# Shaping a minibinder for an archaeal NUDIX hydrolase

Our target is a NUDIX hydrolase from a Candidatus Woesearchaeota archaeon, with this sequence: MPPRSELPLRLNCEGYFLDQKGYILAQDSGKGYLLFPGGGIEPGEPAEKAILRETIEETGAVVTNLVFLGMLKVRWGPTWAKTEKQRQRYQHYQGDEMHFFTGTIVYFDTLQSEEDSWGGQKLMPLQEAITFLERQPHTPEEQAYRAAQLQYLKSLVKINGIWDVHKNP

We begin from this 72-residue minibinder: MSKIIEEFYKSLSPEEREILEKALKEPSEENIEKIFRIAKEYGPRYLVALLKYFIRKGYSDLVYKVIQKIFP

Here is the predicted structure of the unmutated complex.
Amino acid sequence: MPPRSELPLRLNCEGYFLDQKGYILAQDSGKGYLLFPGGGIEPGEPAEKAILRETIEETGAVVTNLVFLGMLKVRWGPTWAKTEKQRQRYQHYQGDEMHFFTGTIVYFDTLQSEEDSWGGQKLMPLQEAITFLERQPHTPEEQAYRAAQLQYLKSLVKINGIWDVHKNP
Amino acid sequence: MSKIIEEFYKSLSPEEREILEKALKEPSEENIEKIFRIAKEYGPRYLVALLKYFIRKGYSDLVYKVIQKIFP
């Protein structure tokens, strides 16, 4: 078996998408963390297409005007895997390469669909999501990822309230 | 095929059914755009169900292109 330092990072994406009222696509997992749209980037797939695809599949929302927020490399420690699927993933990857996006919700089915991965409420006020992340306990292993989530959400308060960034190149 | 797409099919006119059938059988940018515009007018449930269907069939590239046309 190759050493962990030689294993690739799993390409991954996550998005923070607001409606016109300042509500964000997010869901309380019931396990002490928030779910945001995202998932694995497929081989040869640009990250922008991946986040569009994952958002439709998980939430039924259509997003456009994607803006890349940043990238974070996260390496998993020996206690990261909690499920059999995660243990299999741990054997093939040393961690995640997370690609983060924001953008605009342009179409959304507000009715519950049995085909969505997310059941229940799919939107919450942005400030509620920020407060949740501020109060969420983290392991040391999670700190960089959770800090990035919080930083990006906080940055949306200014963008959503002040300027249309598409008009200022 | 999803229950929602079957419901959509039943609500369509004969001409619209032909458009849906063609998009399912021969998924091209033109065929997908035609049925997506029809579904958009019928309701969000139907368009979203079609988006998911074509993504799951491996047509994410075409879906992305058509979304850019419909929601400029």

The site centres on a target helix carrying Lys49, Leu52, Arg53, Ile56 and Glu57. Nearby are Gly60, strand residues Val62, Val106 and Tyr107, and loop residues Asp109, Glu115 and Asp116. The binder meets this surface mainly with its fourth and fifth helices.

Every structure and binding change here is a computational prediction, not an experimental observation. Each step makes substitutions in the template, meaning the best design so far, and is compared with it.

## 1. Position 68

Proline in place of the binder's Gln68 is predicted to impair binding. Neither residue keeps contact with the target, yet the binder loses contacts with target Lys49, Glu57 and Tyr107. Proline lacks the backbone hydrogen a helix needs, so it may distort helix 5. We keep glutamine.

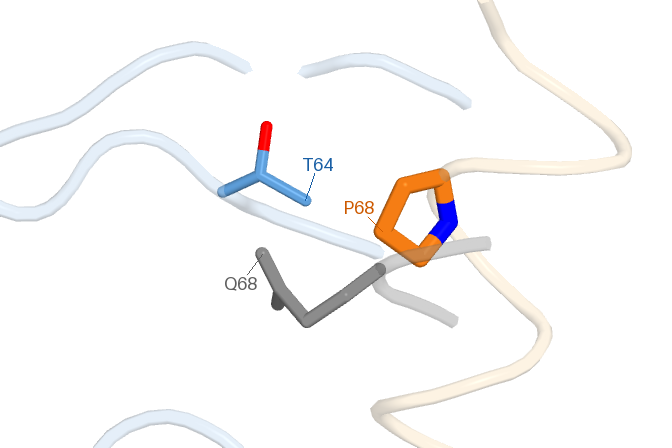
Proline in place of Gln68 near target Thr64, with the old side chain gray, the new one orange and target residues blue. Dashes in these pictures mark polar contacts in a single prediction; the text goes by what most predictions agree on, which may be fewer bonds.

## 2. Positions 41 and 56

With lysine in place of both Glu41 and Arg56, the binder underperforms in silico. Position 41 is off the interface either way. Arg56, however, hydrogen-bonds to the backbone of target Glu115, and lysine loses that bond, while binder residues 48 and 55 also shed contacts. Arginine's longer reach may matter, though the paired change prevents a firm attribution. The template stands.

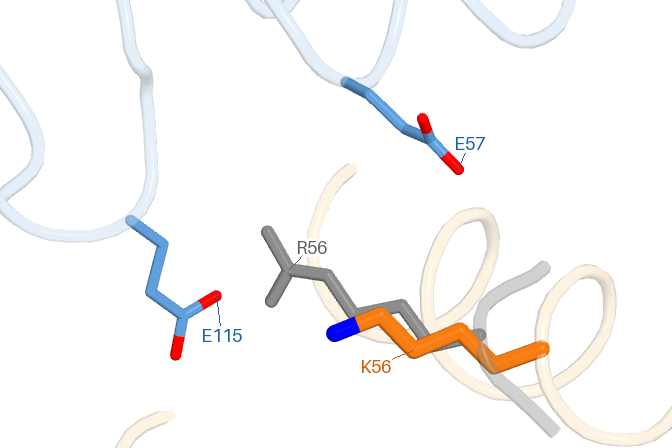
Lysine in place of Arg56, with target Glu57 and Glu115.

## 3. Position 55

Serine in place of the binder's Ile55 leaves predicted binding about the same. Isoleucine lies against target Arg53, Ile56 and Glu57, whereas serine reaches only Ile56. Elsewhere, binder Arg56 gains a hydrogen bond to the target's Glu57 backbone, and contacts around target Tyr107 reshuffle. Gains and losses seem to balance, and isoleucine stays.

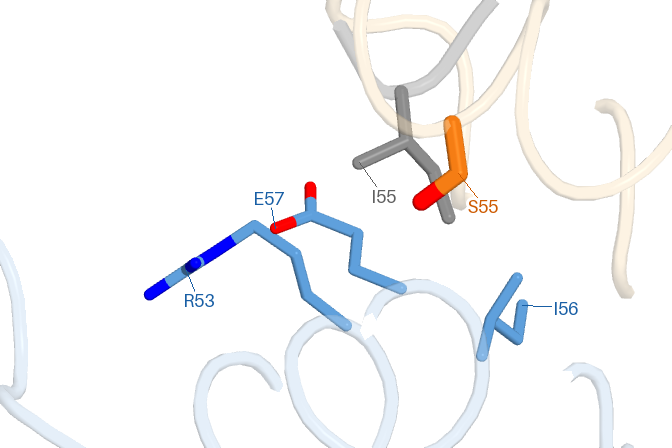
Serine in place of Ile55, with target Arg53, Ile56 and Glu57.

## 4. Position 64

Arginine in place of the binder's Tyr64 is predicted to impair binding severely. The tyrosine rests against target Lys49 and Leu52; with arginine, the binder can no longer be placed reliably. Losing the ring and bringing a positive charge beside Lys49 are both plausible causes. We retain tyrosine.

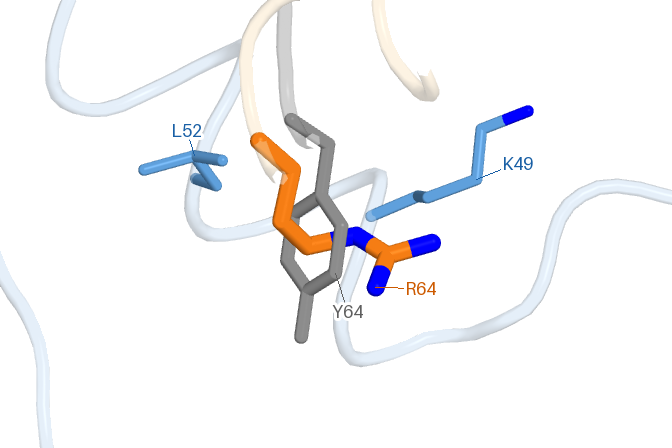
Arginine in place of Tyr64, with target Lys49 and Leu52.

## 5. Positions 4, 47 and 51

Next, lysine in place of Ile4, methionine in place of Leu47 and glutamine in place of Leu51 together underperform badly in silico. The binding arrangement becomes uncertain. In the template, Ile4 merely brushes target Ser113, but Leu47 meets target Tyr107 and Leu51 meets target Ile56. Disturbing those hydrophobic contacts is a likely cause, although no single substitution can be blamed. All three are dropped.

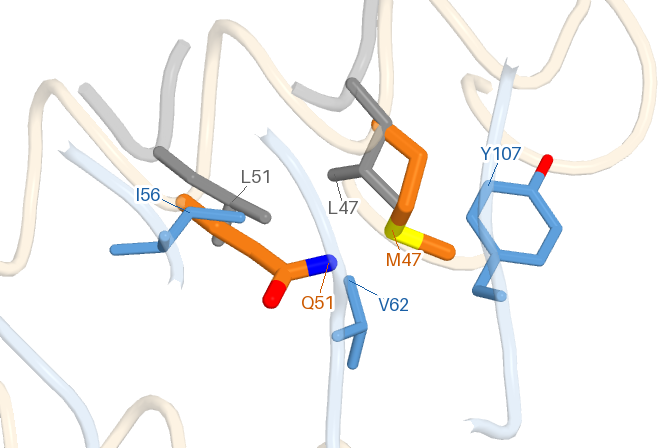
Glutamine in place of Leu51 and methionine in place of Leu47, with target Ile56, Val62 and Tyr107.

## 6. Position 47

Tyrosine in place of the binder's Leu47 is predicted to impair binding. Leucine's contact with target Tyr107 gives way to a complex too uncertain to interpret. The space probably suits a compact, branched side chain better than a rigid ring, so leucine remains.

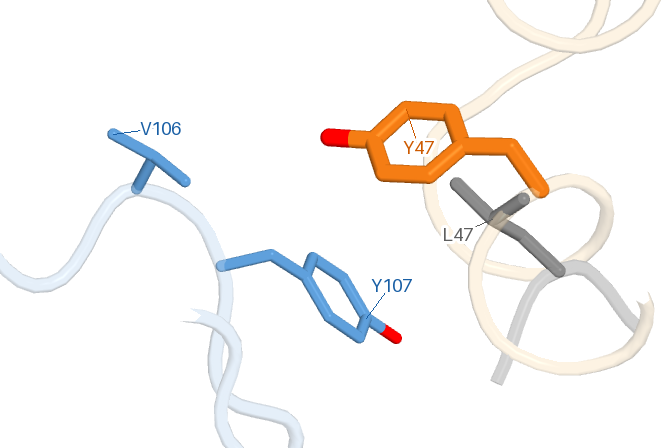
Tyrosine in place of Leu47, with target Val106 and Tyr107.

## 7. Position 48

Given tyrosine in place of Val48, the binder underperforms by a wide margin in silico. Valine nestles against target Gly60 and Tyr107, while the variant has no dependable placement. Glycine lets a partner approach the backbone closely, and a large ring may prevent that approach. The template is unchanged.

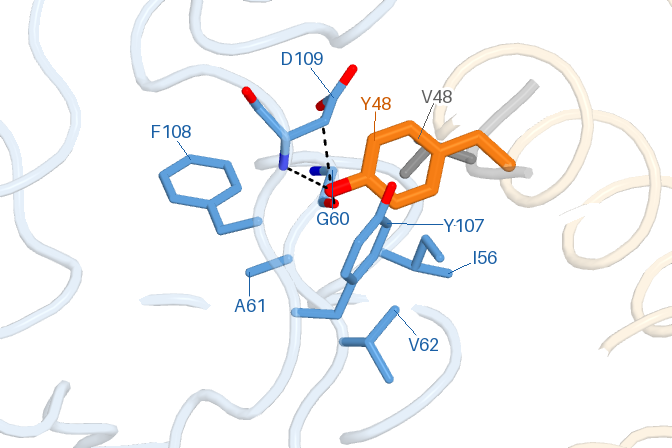
Tyrosine in place of Val48, with target residues including Gly60, Tyr107 and Asp109.

## 8. Positions 2, 45 and 64

Tyrosine in place of Ser2, asparagine in place of Arg45 and glutamine in place of Tyr64 are jointly predicted to impair binding. Position 2 loses its hydrogen bond to target Glu115, and position 45 still only grazes target Asp109. Gln64 keeps contact with target Lys49 and Leu52, even adding a hydrogen bond to the Lys49 backbone, but binder Lys40 and Ile67 lose their contacts. The new bond apparently cannot offset the losses, and we discard the set.

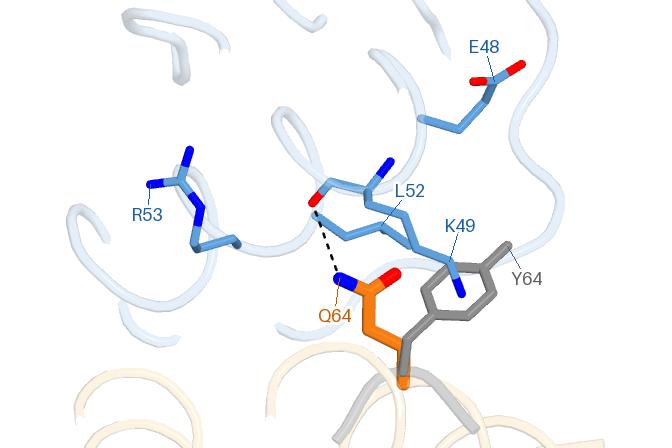
Glutamine in place of Tyr64, with target Glu48, Lys49, Leu52 and Arg53.

## 9. Positions 48 and 67

With isoleucine in place of Val48 and valine in place of Ile67, the binder outperforms the template in silico. Ile48 still meets target Gly60 and Tyr107 and now reaches Asp109. Val67 draws back from target Leu52 and Val62, touching them only lightly. One extra carbon at 48 may fill space that tyrosine overfilled, but the credit belongs to the pair. This becomes the template.

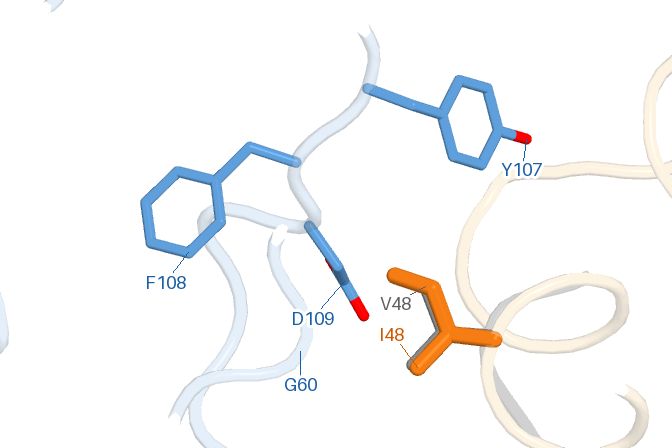
Isoleucine in place of Val48, with target Gly60, Tyr107, Phe108 and Asp109.

## 10. Positions 44, 48 and 52

Valine in place of Pro44, tyrosine in place of Ile48 and isoleucine in place of Lys52 are predicted to impair binding sharply. No trustworthy complex emerges. In the template, Pro44 and Ile48 both lie against target Tyr107 and Asp109, and Lys52 forms a salt bridge with target Asp116, which isoleucine cannot make. Given step 7, the tyrosine alone might explain the result. None is adopted.

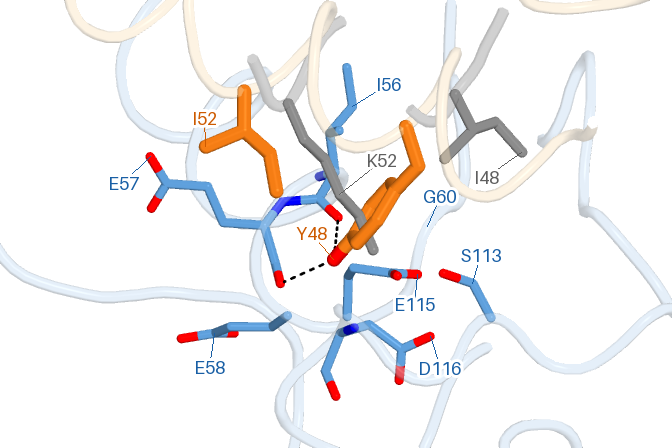
Tyrosine in place of Ile48 and isoleucine in place of Lys52, with target residues including Ile56, Gly60 and Asp116.

## 11. Position 51

Glutamate in place of the binder's Leu51 underperforms heavily in silico. Leucine covers target Ile56, and with glutamate the binder's position is unresolved. Burying a charge against that hydrocarbon is probably costly, consistent with step 5, which also put a polar residue here. Leucine stays.

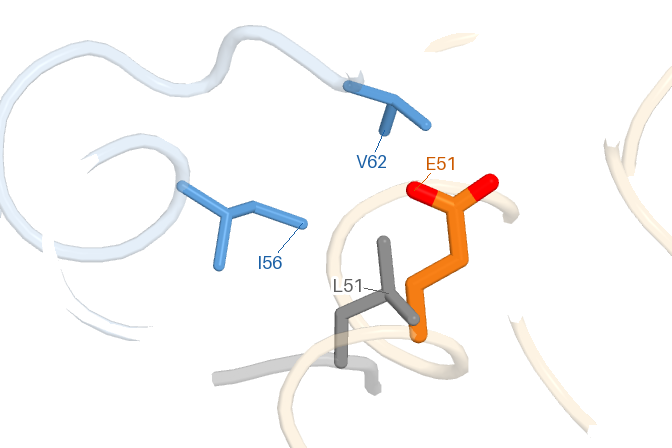
Glutamate in place of Leu51, with target Ile56 and Val62.

## 12. Positions 64 and 67

A large impairment of binding is predicted for leucine in place of Tyr64 together with lysine in place of Val67. The modelled arrangement is unreliable. This pair removes the ring from target Lys49 and Leu52 and puts a charge near hydrophobic Leu52 and Val62. Either could be responsible, and we keep neither.

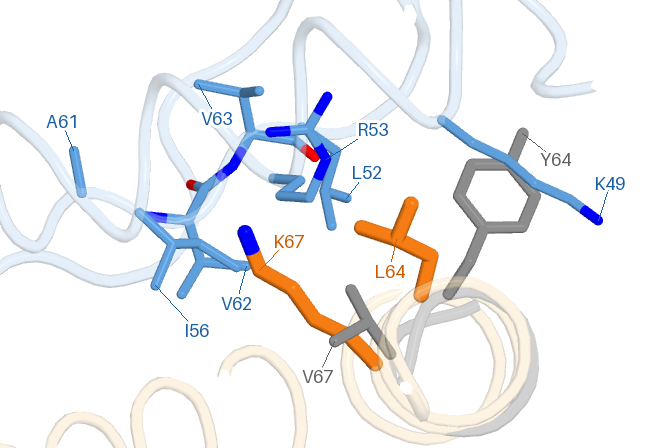
Leucine in place of Tyr64 and lysine in place of Val67, laid onto the earlier design's pose, with target residues including Lys49, Leu52 and Val62.

## 13. Position 4

Arginine in place of the binder's Ile4 is predicted to improve binding. Isoleucine skims target Ser113 and Glu115, and arginine skims only Ser113, so direct contacts do not explain the gain. Elsewhere, the backbone of binder Lys40 gains a hydrogen bond to target Tyr107. A positive charge may suit this acidic loop. Arg4 joins the template.

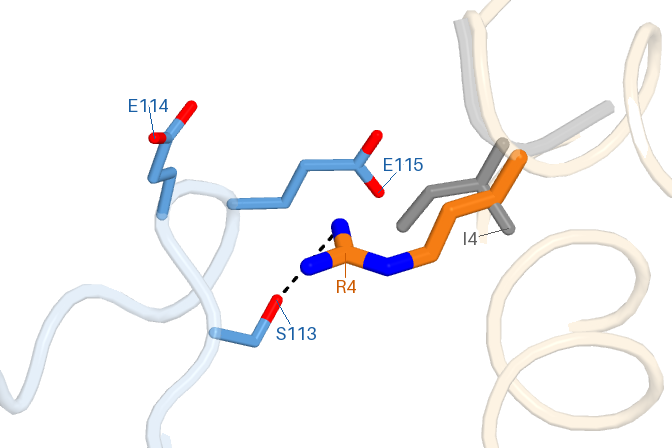
Arginine in place of Ile4, with target Ser113, Glu114 and Glu115.

## 14. Positions 55, 59 and 60

Leucine in place of both Ile55 and Tyr59, with arginine in place of Ser60, outperforms the template in silico. Leu55 keeps target Arg53 and Ile56 but releases Glu57, and position 59 remains off the interface. Where serine only grazed target Arg53, Arg60 reaches another target loop, forming a salt bridge with Glu42, hydrogen-bonding to the Pro43 backbone and lying along Glu45.

Binder Tyr64 also gains a hydrogen bond to target Glu45, although binder Asp61 loses its salt bridge with target Lys49. Arg60 looks like the main contributor, but it is not tested alone. All three carry forward.

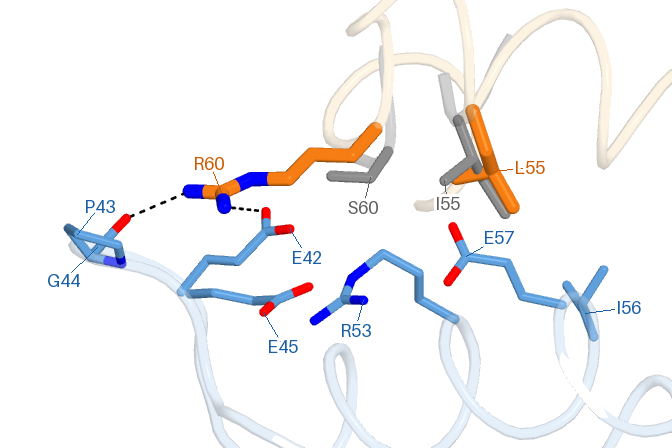
Leucine in place of Ile55 and arginine in place of Ser60, with target residues including Glu42, Pro43, Glu45 and Ile56.

## 15. Positions 60 and 68

Serine in place of Arg60, with methionine in place of Gln68, is predicted to impair binding. Serine gives up the bonds to target Glu42 and Pro43, and binder Tyr64 loses its bond to target Glu45, though the salt bridge to target Lys49 returns. Position 68 touches the target only faintly either way. This supports a role for Arg60 without isolating it, and the template stands.

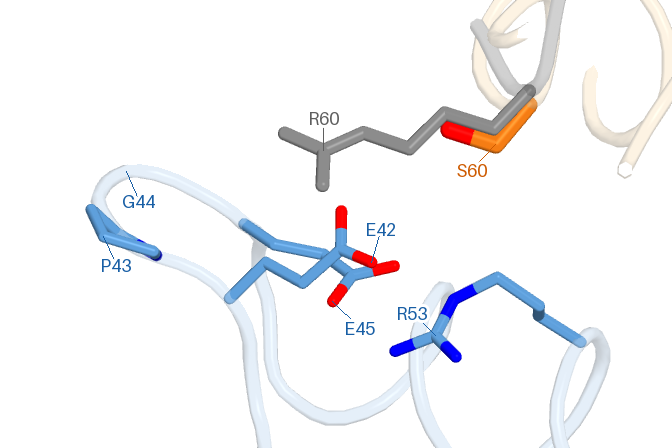
Serine in place of Arg60, with target Glu42, Pro43, Gly44, Glu45 and Arg53.

## What this target wants

The best design is the template from step 14: MSKRIEEFYKSLSPEEREILEKALKEPSEENIEKIFRIAKEYGPRYLIALLKYFLRKGLRDLVYKVVQKIFP

It carries Arg4, Ile48, Leu55, Leu59, Arg60 and Val67, and far outperforms the starting binder in silico, with a confidently modelled interface.

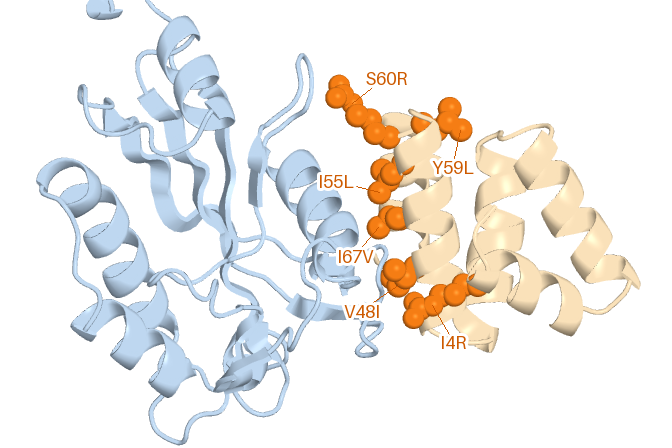
The final complex, with the target pale blue, the binder pale orange and side chains that differ from the start as orange spheres.

The predictions favor a closely fitted hydrophobic centre. The binder's Pro44, Leu47, Ile48 and Phe71 gather around target Tyr107, while Leu51 and the more tolerant position 55 cover target Ile56. At binder position 64 they favor tyrosine, whose ring meets target Lys49, Leu52 and Arg53 and whose hydroxyl can bond to Glu45.

Around that centre, they favor long, positive side chains facing the target's acidic loops. In the final model, binder Arg4 pairs with target Asp109, Lys52 with Asp116, Arg56 with Glu115, and Arg60 with Glu42.

They disfavor tyrosine at binder positions 47 and 48, polar or charged residues at 51, arginine at 64, and proline at 68 within helix 5.